# Tuning an antibody against a Parabacteroides DUF4248 protein

The antibody covered a largely helical surface of a DUF4248 domain-containing protein from Parabacteroides, where aromatic and aliphatic side chains lay between acidic ones. All structures and changes in binding described here were computed, not measured.

Target sequence: MTDEKRKIERAWGYQELALKYFPDSKPECASVQLRRWIKLSGELTARLTACGWRPGRKVLTPRQVACIVDHLGEP

Starting antibody Fv: VH: QVQLQQSGPELEKPGASVKISCKASGYTVVIQVINWVKQSHGKSLEWIGLILLNDGGTSYNQKFRGKATLTVDKSSSTAYMDLLSLTSEDSAVYFCARLRIVGQSFDYWGSGTPVTVSS VL: DIELTQSPAIMSASPGEKVTMTCSASSSVGSLHWYQQKSGTSPKRWIYDTSKLASGVPGRFSGSGSGNSYSLTISSVEAEDDATYYCQQSSGLPSTFGSGTKVEIK

Predicted structure:
């Protein structure tokens, strides 16, 4: 993990990624939970913003997905 | 392997404050989420709150606002909990536990810190 | 707060018996976790995400459920299963635990 960057081969839907972290939640609830974790971590929020992310985005670029997975761990 | 090392037992008088610690070791450099849990007399478990070791972000159970304060020393990977204005109701074993963000279970637990408040 | 009600509070079993305990939530939750605690020790993650066994947990344990109703089953209890089992939800804030089911092996 620390020795090489994570490869993300495509863009992901925000809700699609949230469901990977919280698969037993209803889709909208999973999105809310993922946002809570992003908001709780000032470092993750700053890093995502540097990668062009803003709250409310429905699609994540491969770099933004990699940033989330690097900070929160693999779903 | 992940280890959570908690500080030793505390004996305090009513009205005092106590600070207990939870040192995380064996980690990689990712967000680490330390939760605090109260267990009264070997019975039910109550979630107190959580803190992120990397940036000090916190979330509290409303029941424990004003009683518990969570802080972190980032350089030593140590989470702290201050218990204020102790009463006999605060006598318990306090655990720290790491949260696995996927699914939000507590995958590693410290050994617990007994706190006894006596008159 | 989401209240978790565990049943029974205490049960006795002989080695080889099948044991089932339940955890009922006051509001629907996405998944449920179970922790084993032996006297004088810290809890250990036992079953997580409703049905996944933590590392080292014997295959005789299983978890199931959805929504408001969850269970932990031991297909054939052994002496080492003598412990208290707690359920937990983290879908709602605050996270909450059940009051435990104590399993006593005769």

Numbering is sequential along each chain. Antibody residues are marked heavy-chain or light-chain, and all others belong to the target. Each mutant was built from, and compared with, the best design so far, called the parent.

## Mutant 1

Heavy-chain L52F and V102G were combined with light-chain G30S. Heavy-chain Leu52 had packed against Leu40 and Ser41, heavy-chain Val102 against Tyr21 and Pro75, and light-chain Gly30 had grazed Asp24. The predicted effect on binding was strongly detrimental. No reliable pose emerged. Crowding by phenylalanine or loss of valine's packing could have been responsible.

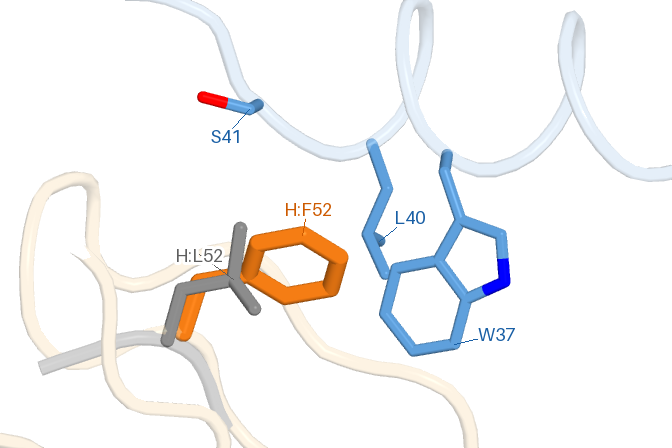
Heavy-chain L52F, laid onto the parent's pose near Trp37, Leu40 and Ser41, with the old side chain gray, the new one orange and target residues blue. These views use one predicted model apiece and draw its polar contacts as dashes; the discussion ignores those that don't recur across predictions.

## Mutant 2

Heavy-chain V29S replaced a valine with no consistent target contact. The modelled interaction gained strength, and this mutant became the parent. The serine only brushed Asp70, but neighboring heavy-chain Val30 now packed against Gly73, suggesting that the loop had settled differently.

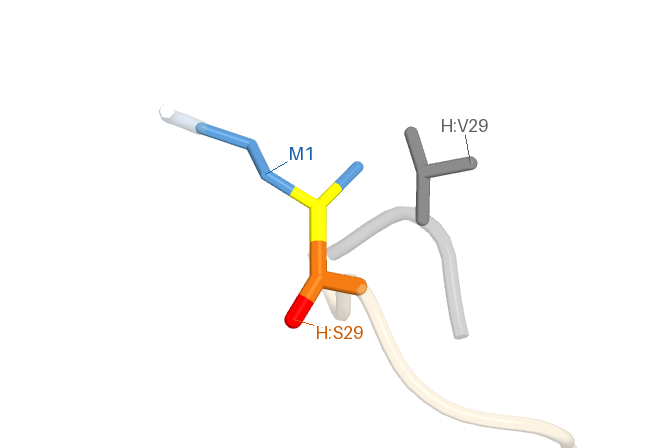
Heavy-chain V29S, shown with Met1.

## Mutant 3

Heavy-chain D55E and G57S accompanied light-chain G30A. Heavy-chain Asp55 had hydrogen-bonded to Ser41 and the Gly42 and Glu43 backbone, close to Glu43's like charge. The heavy-chain glycine had grazed Leu40, and the light-chain glycine Asp24.

In the prediction, this looked like a better binder, and all three changes were kept. Heavy-chain Glu55 retained the Ser41 and Gly42 bonds. Heavy-chain Ser57 packed against Leu40 and hydrogen-bonded to its backbone, while light-chain Ala30 met Asp24 and Ser25. Small side chains probably filled gaps left by glycine, though no change was tested alone.

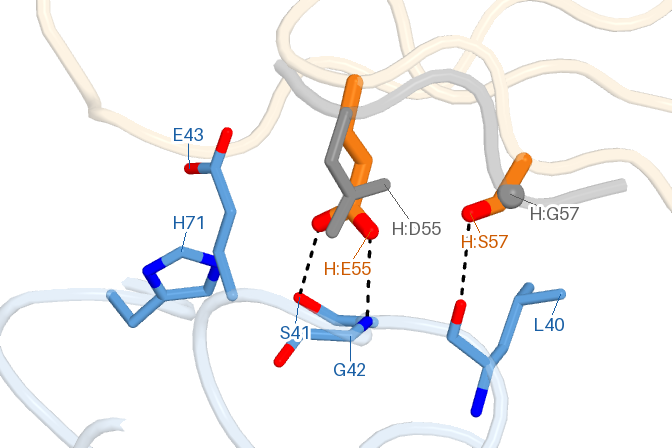
Heavy-chain D55E and G57S beside Leu40, Ser41, Gly42 and Glu43.

## Mutant 4

Heavy-chain E55D shortened the acid bonded to Ser41 and Gly42, and light-chain A30S altered the alanine against Asp24 and Ser25. The computed effect was strongly detrimental. The aspartate bonded to the Gly42 and Glu43 backbone but lost Ser41. The serine hydrogen-bonded to Ser25 but left Asp24, and heavy-chain Ile31 lost Leu72. The new bonds apparently did not repay the lost contacts.

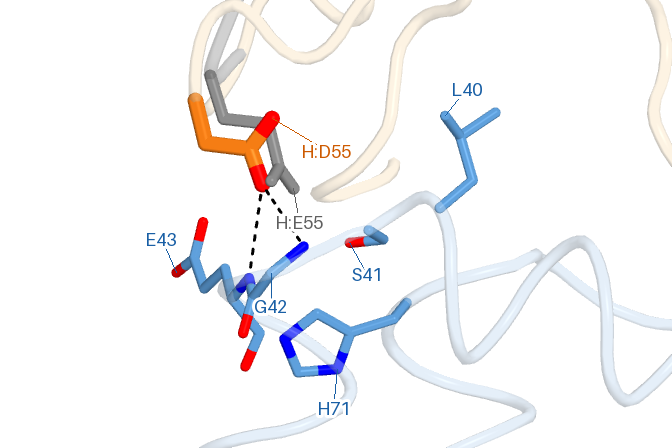
Heavy-chain E55D beside Ser41, Gly42 and Glu43.

## Mutant 5

Heavy-chain L50F and I101V came with light-chain S90K. Heavy-chain Leu50 had lightly touched Trp37 and Leu40, heavy-chain Ile101 had packed against Leu72, and light-chain Ser90 had grazed Gln33.

The predicted interaction lost much of its strength. The phenylalanine packed against Trp37 and Leu40, the valine traded Leu72 for Trp37, and the lysine found no lasting partner. Hydrogen bonds from heavy-chain Gln104 to Trp37 and light-chain Ser91 to Gln33 disappeared, as did light-chain Ala30's contact with Ser25. Repacking around Trp37 may have displaced these neighbors.

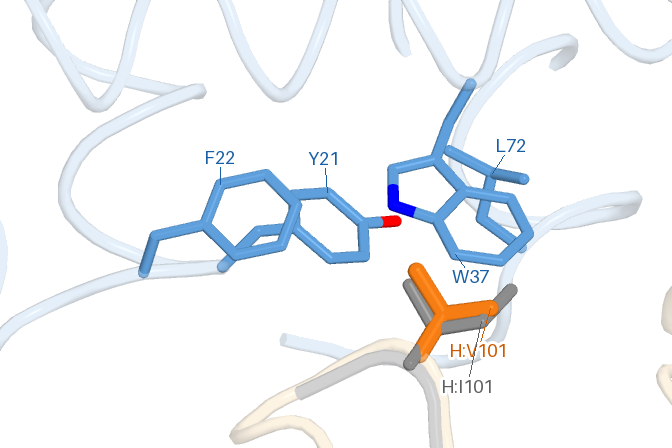
Heavy-chain I101V among Tyr21, Phe22, Trp37 and Leu72.

## Mutant 6

Heavy-chain E55H and V102M, with light-chain S31R, replaced residues contacting Ser41 through Glu43, Tyr21 and Pro75, and Asp24, respectively. The mutant looked like a far worse binder in the model, which gave no dependable pose. Although arginine could complement Asp24, all three replacements were bulkier and may not have fitted.

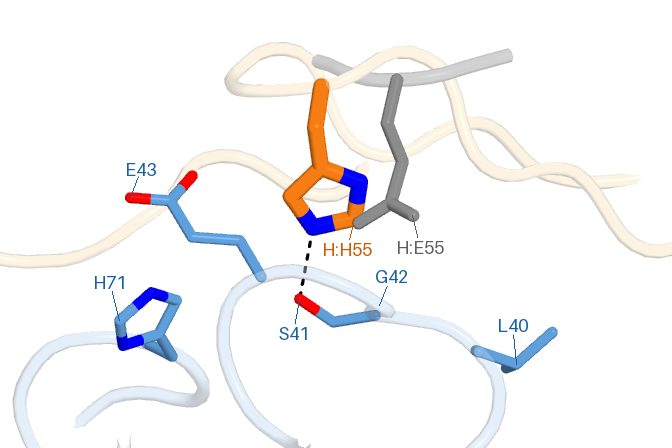
Heavy-chain E55H near Ser41, Gly42 and Glu43.

## Mutant 7

Heavy-chain L52I reshaped the side chain resting on Leu40 and Ser41. The predicted effect was roughly neutral, so the parent stayed. Isoleucine kept both contacts, although heavy-chain Asn54 lost its hydrogen bond to Glu43. This patch seemed to accept either aliphatic shape.

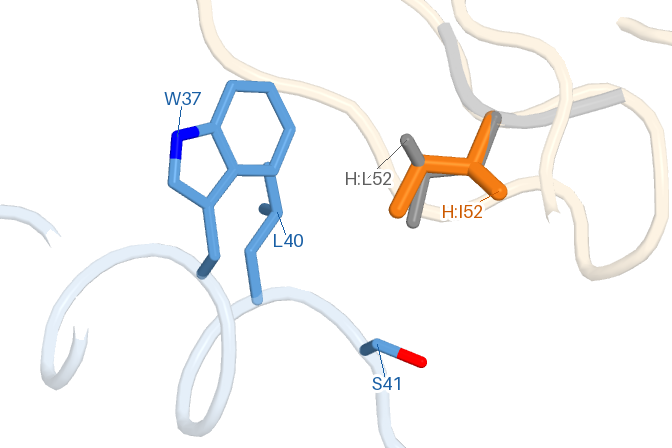
Heavy-chain L52I beside Trp37, Leu40 and Ser41.

## Mutant 8

Heavy-chain L99G removed a leucine packed against Trp37, and light-chain D49S replaced an acid close to Asp24. The computed interaction gained strength, making this the new parent.

The glycine made no stable contact, and the serine just brushed Asp24. However, heavy-chain Ile31 now packed against Trp37, and heavy-chain Val30 formed a backbone hydrogen bond with His71. Relieved charge repulsion and extra room around Trp37 were both plausible contributors.

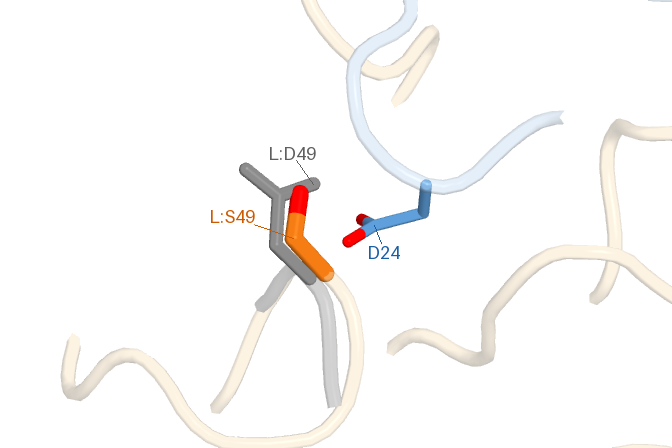
Light-chain D49S beside Asp24.

## Mutant 9

Heavy-chain Q104E altered a glutamine that packed against Phe22 and hydrogen-bonded to Trp37. This looked like a far worse binder in the prediction, and no pose was trustworthy. The two side chains have nearly the same shape, so the likely cost was burying a negative charge among aromatic rings.

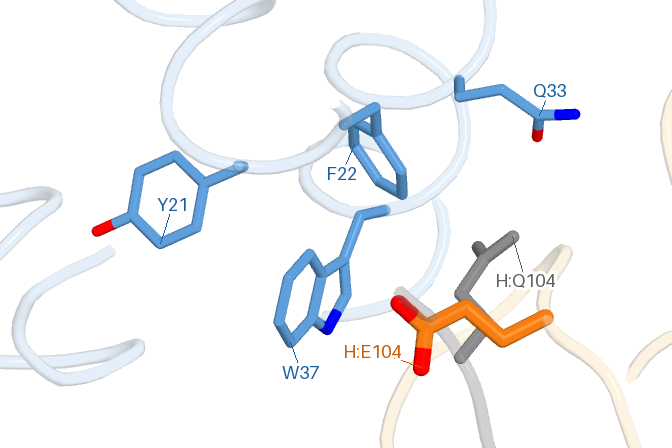
Heavy-chain Q104E among Tyr21, Phe22, Gln33 and Trp37.

## Mutant 10

Light-chain S49D restored aspartate where serine had brushed Asp24. The modelled effect was strongly detrimental, leaving no reliable pose. Repulsion from Asp24 was the likely cause. Earlier parents had tolerated this aspartate alongside heavy-chain Leu99, so its cost apparently depended on context.

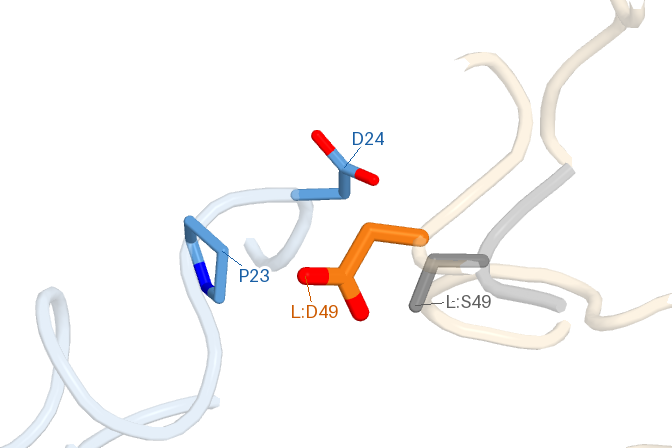
Light-chain S49D near Pro23 and Asp24.

## Mutant 11

Heavy-chain V30T changed a valine that packed against His71 and shared a backbone hydrogen bond with it, while light-chain S49D replaced the serine beside Asp24. The predicted interaction weakened greatly, and the pose was uncertain. The aspartate alone had done as much, so threonine's effect remained unknown.

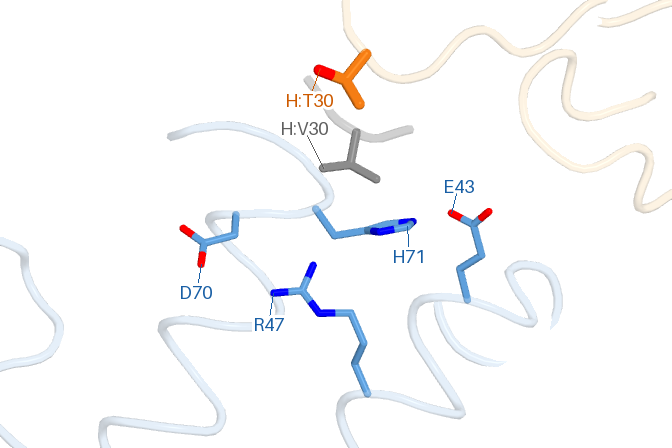
Heavy-chain V30T near Glu43, Arg47, Asp70 and His71.

## Mutant 12

Heavy-chain L50T replaced the leucine lightly touching Trp37 and Leu40. Computationally, the mutant looked like a far worse binder. Threonine made no persistent contact, the pose shifted, and heavy-chain Val30 lost its backbone bond to His71. Despite its light contacts, leucine may have served as a spacer that positioned the antibody.

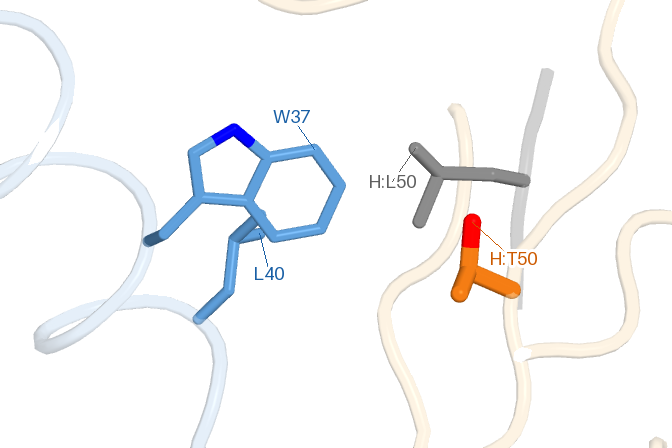
Heavy-chain L50T near Trp37 and Leu40.

## Mutant 13

Heavy-chain V30T and Q104E joined light-chain S49D, altering contacts with His71, Phe22 and Trp37, and Asp24, respectively. The predicted effect was strongly detrimental, with no credible pose. Each added acid had been damaging alone, which probably sufficed to explain this.

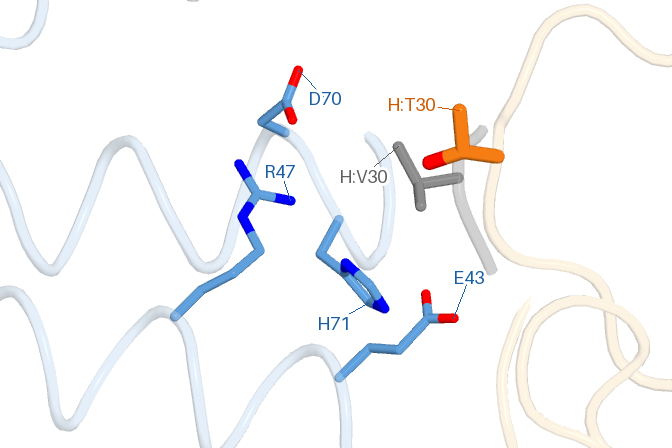
Heavy-chain V30T, laid onto the parent's pose near Asp70 and His71.

## Mutant 14

Heavy-chain V30T and I31L were combined with light-chain S49D, beside Asp24. Both original heavy-chain residues had made backbone bonds with His71 and packed against it, and the isoleucine also met Trp37 and Leu72. The modelled interaction lost considerable strength, and no pose was dependable. The aspartate again obscured what the other changes did.

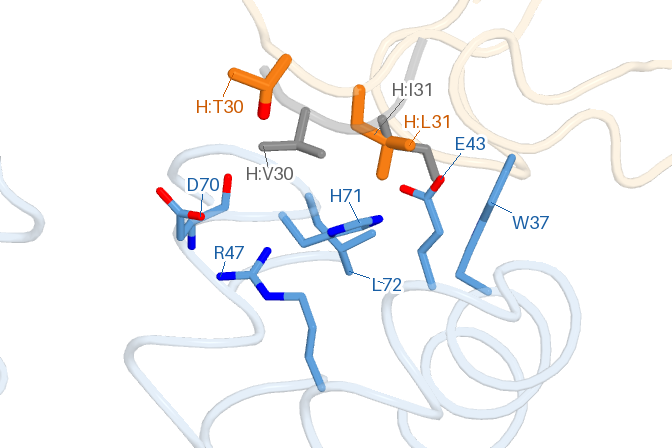
Heavy-chain I31L and V30T, laid onto the parent's pose near Trp37, His71 and Leu72.

## Mutant 15

Heavy-chain S57I and Q104I, with light-chain S31N, replaced residues that had hydrogen-bonded to the Leu40 backbone, hydrogen-bonded to Trp37, and packed against Asp24, respectively. The mutant looked like a far worse binder in the model, with no settled pose. Isoleucine cannot form side-chain hydrogen bonds, which offered a possible explanation.

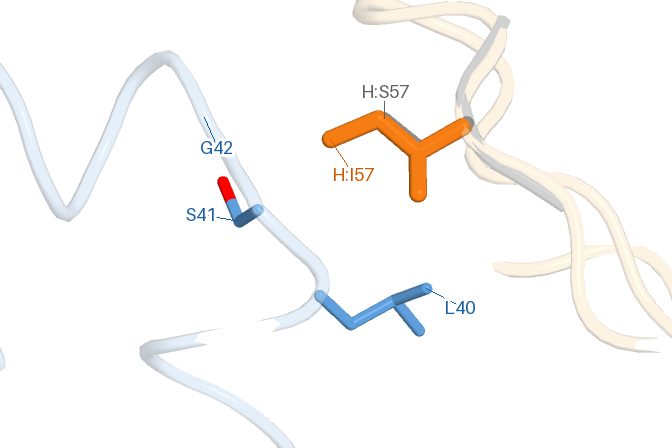
Heavy-chain S57I, laid onto the parent's pose beside Leu40, Ser41 and Gly42.

## Mutant 16

Heavy-chain I31L and Q104E altered two residues contacting Trp37, the first also touching His71 and Leu72, the second Phe22. The computed effect was strongly detrimental, and no convincing pose appeared. Glutamate alone could account for that, leaving leucine's effect unresolved.

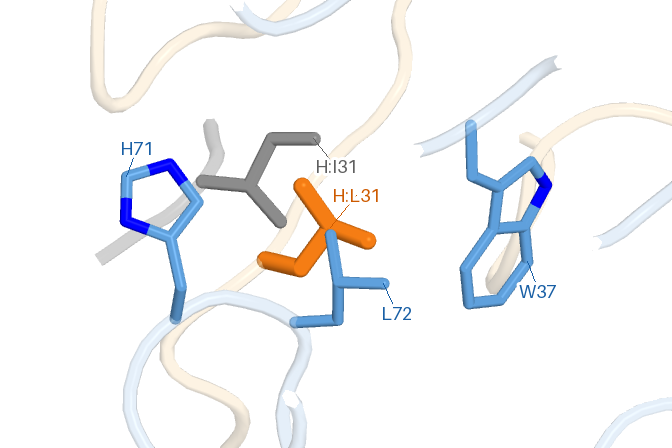
Heavy-chain I31L beside Trp37, His71 and Leu72.

## What the predictions favored

Mutant 8 was the best design, with a confidently modelled interface and far better predicted binding than the start. It carried heavy-chain V29S, D55E, G57S and L99G, plus light-chain G30A and D49S.

Final antibody Fv: VH: QVQLQQSGPELEKPGASVKISCKASGYTSVIQVINWVKQSHGKSLEWIGLILLNEGSTSYNQKFRGKATLTVDKSSSTAYMDLLSLTSEDSAVYFCARGRIVGQSFDYWGSGTPVTVSS VL: DIELTQSPAIMSASPGEKVTMTCSASSSVASLHWYQQKSGTSPKRWIYSTSKLASGVPGRFSGSGSGNSYSLTISSVEAEDDATYYCQQSSGLPSTFGSGTKVEIK

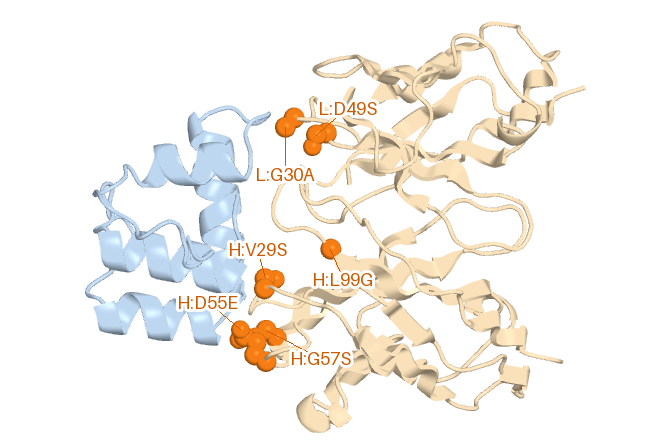
The final complex, with the target pale blue, the antibody pale orange and side chains differing from the start as orange spheres.

The predictions favored aliphatic side chains at heavy-chain positions 31, 33, 101 and 102, covering Trp37, Tyr21, Leu72 and Pro75. Backbone bonds from heavy-chain positions 30 and 31 to His71, and 103 to Tyr21, flanked this packing, and neutral heavy-chain Gln104 bonded to Trp37.

Around Leu40 through Glu43, they favored leucine at heavy-chain position 50, leucine or isoleucine at 52, and hydrogen-bonding Glu55 and Ser57 on the same chain, although those last two were never tested singly. Near Asp24, they favored small, uncharged residues at light-chain positions 30, 31 and 49.

The clearest things to avoid were an acid at heavy-chain position 104 or light-chain position 49, and threonine at heavy-chain position 50. Bulky replacements also fared poorly in the predictions, but were only tried in combinations.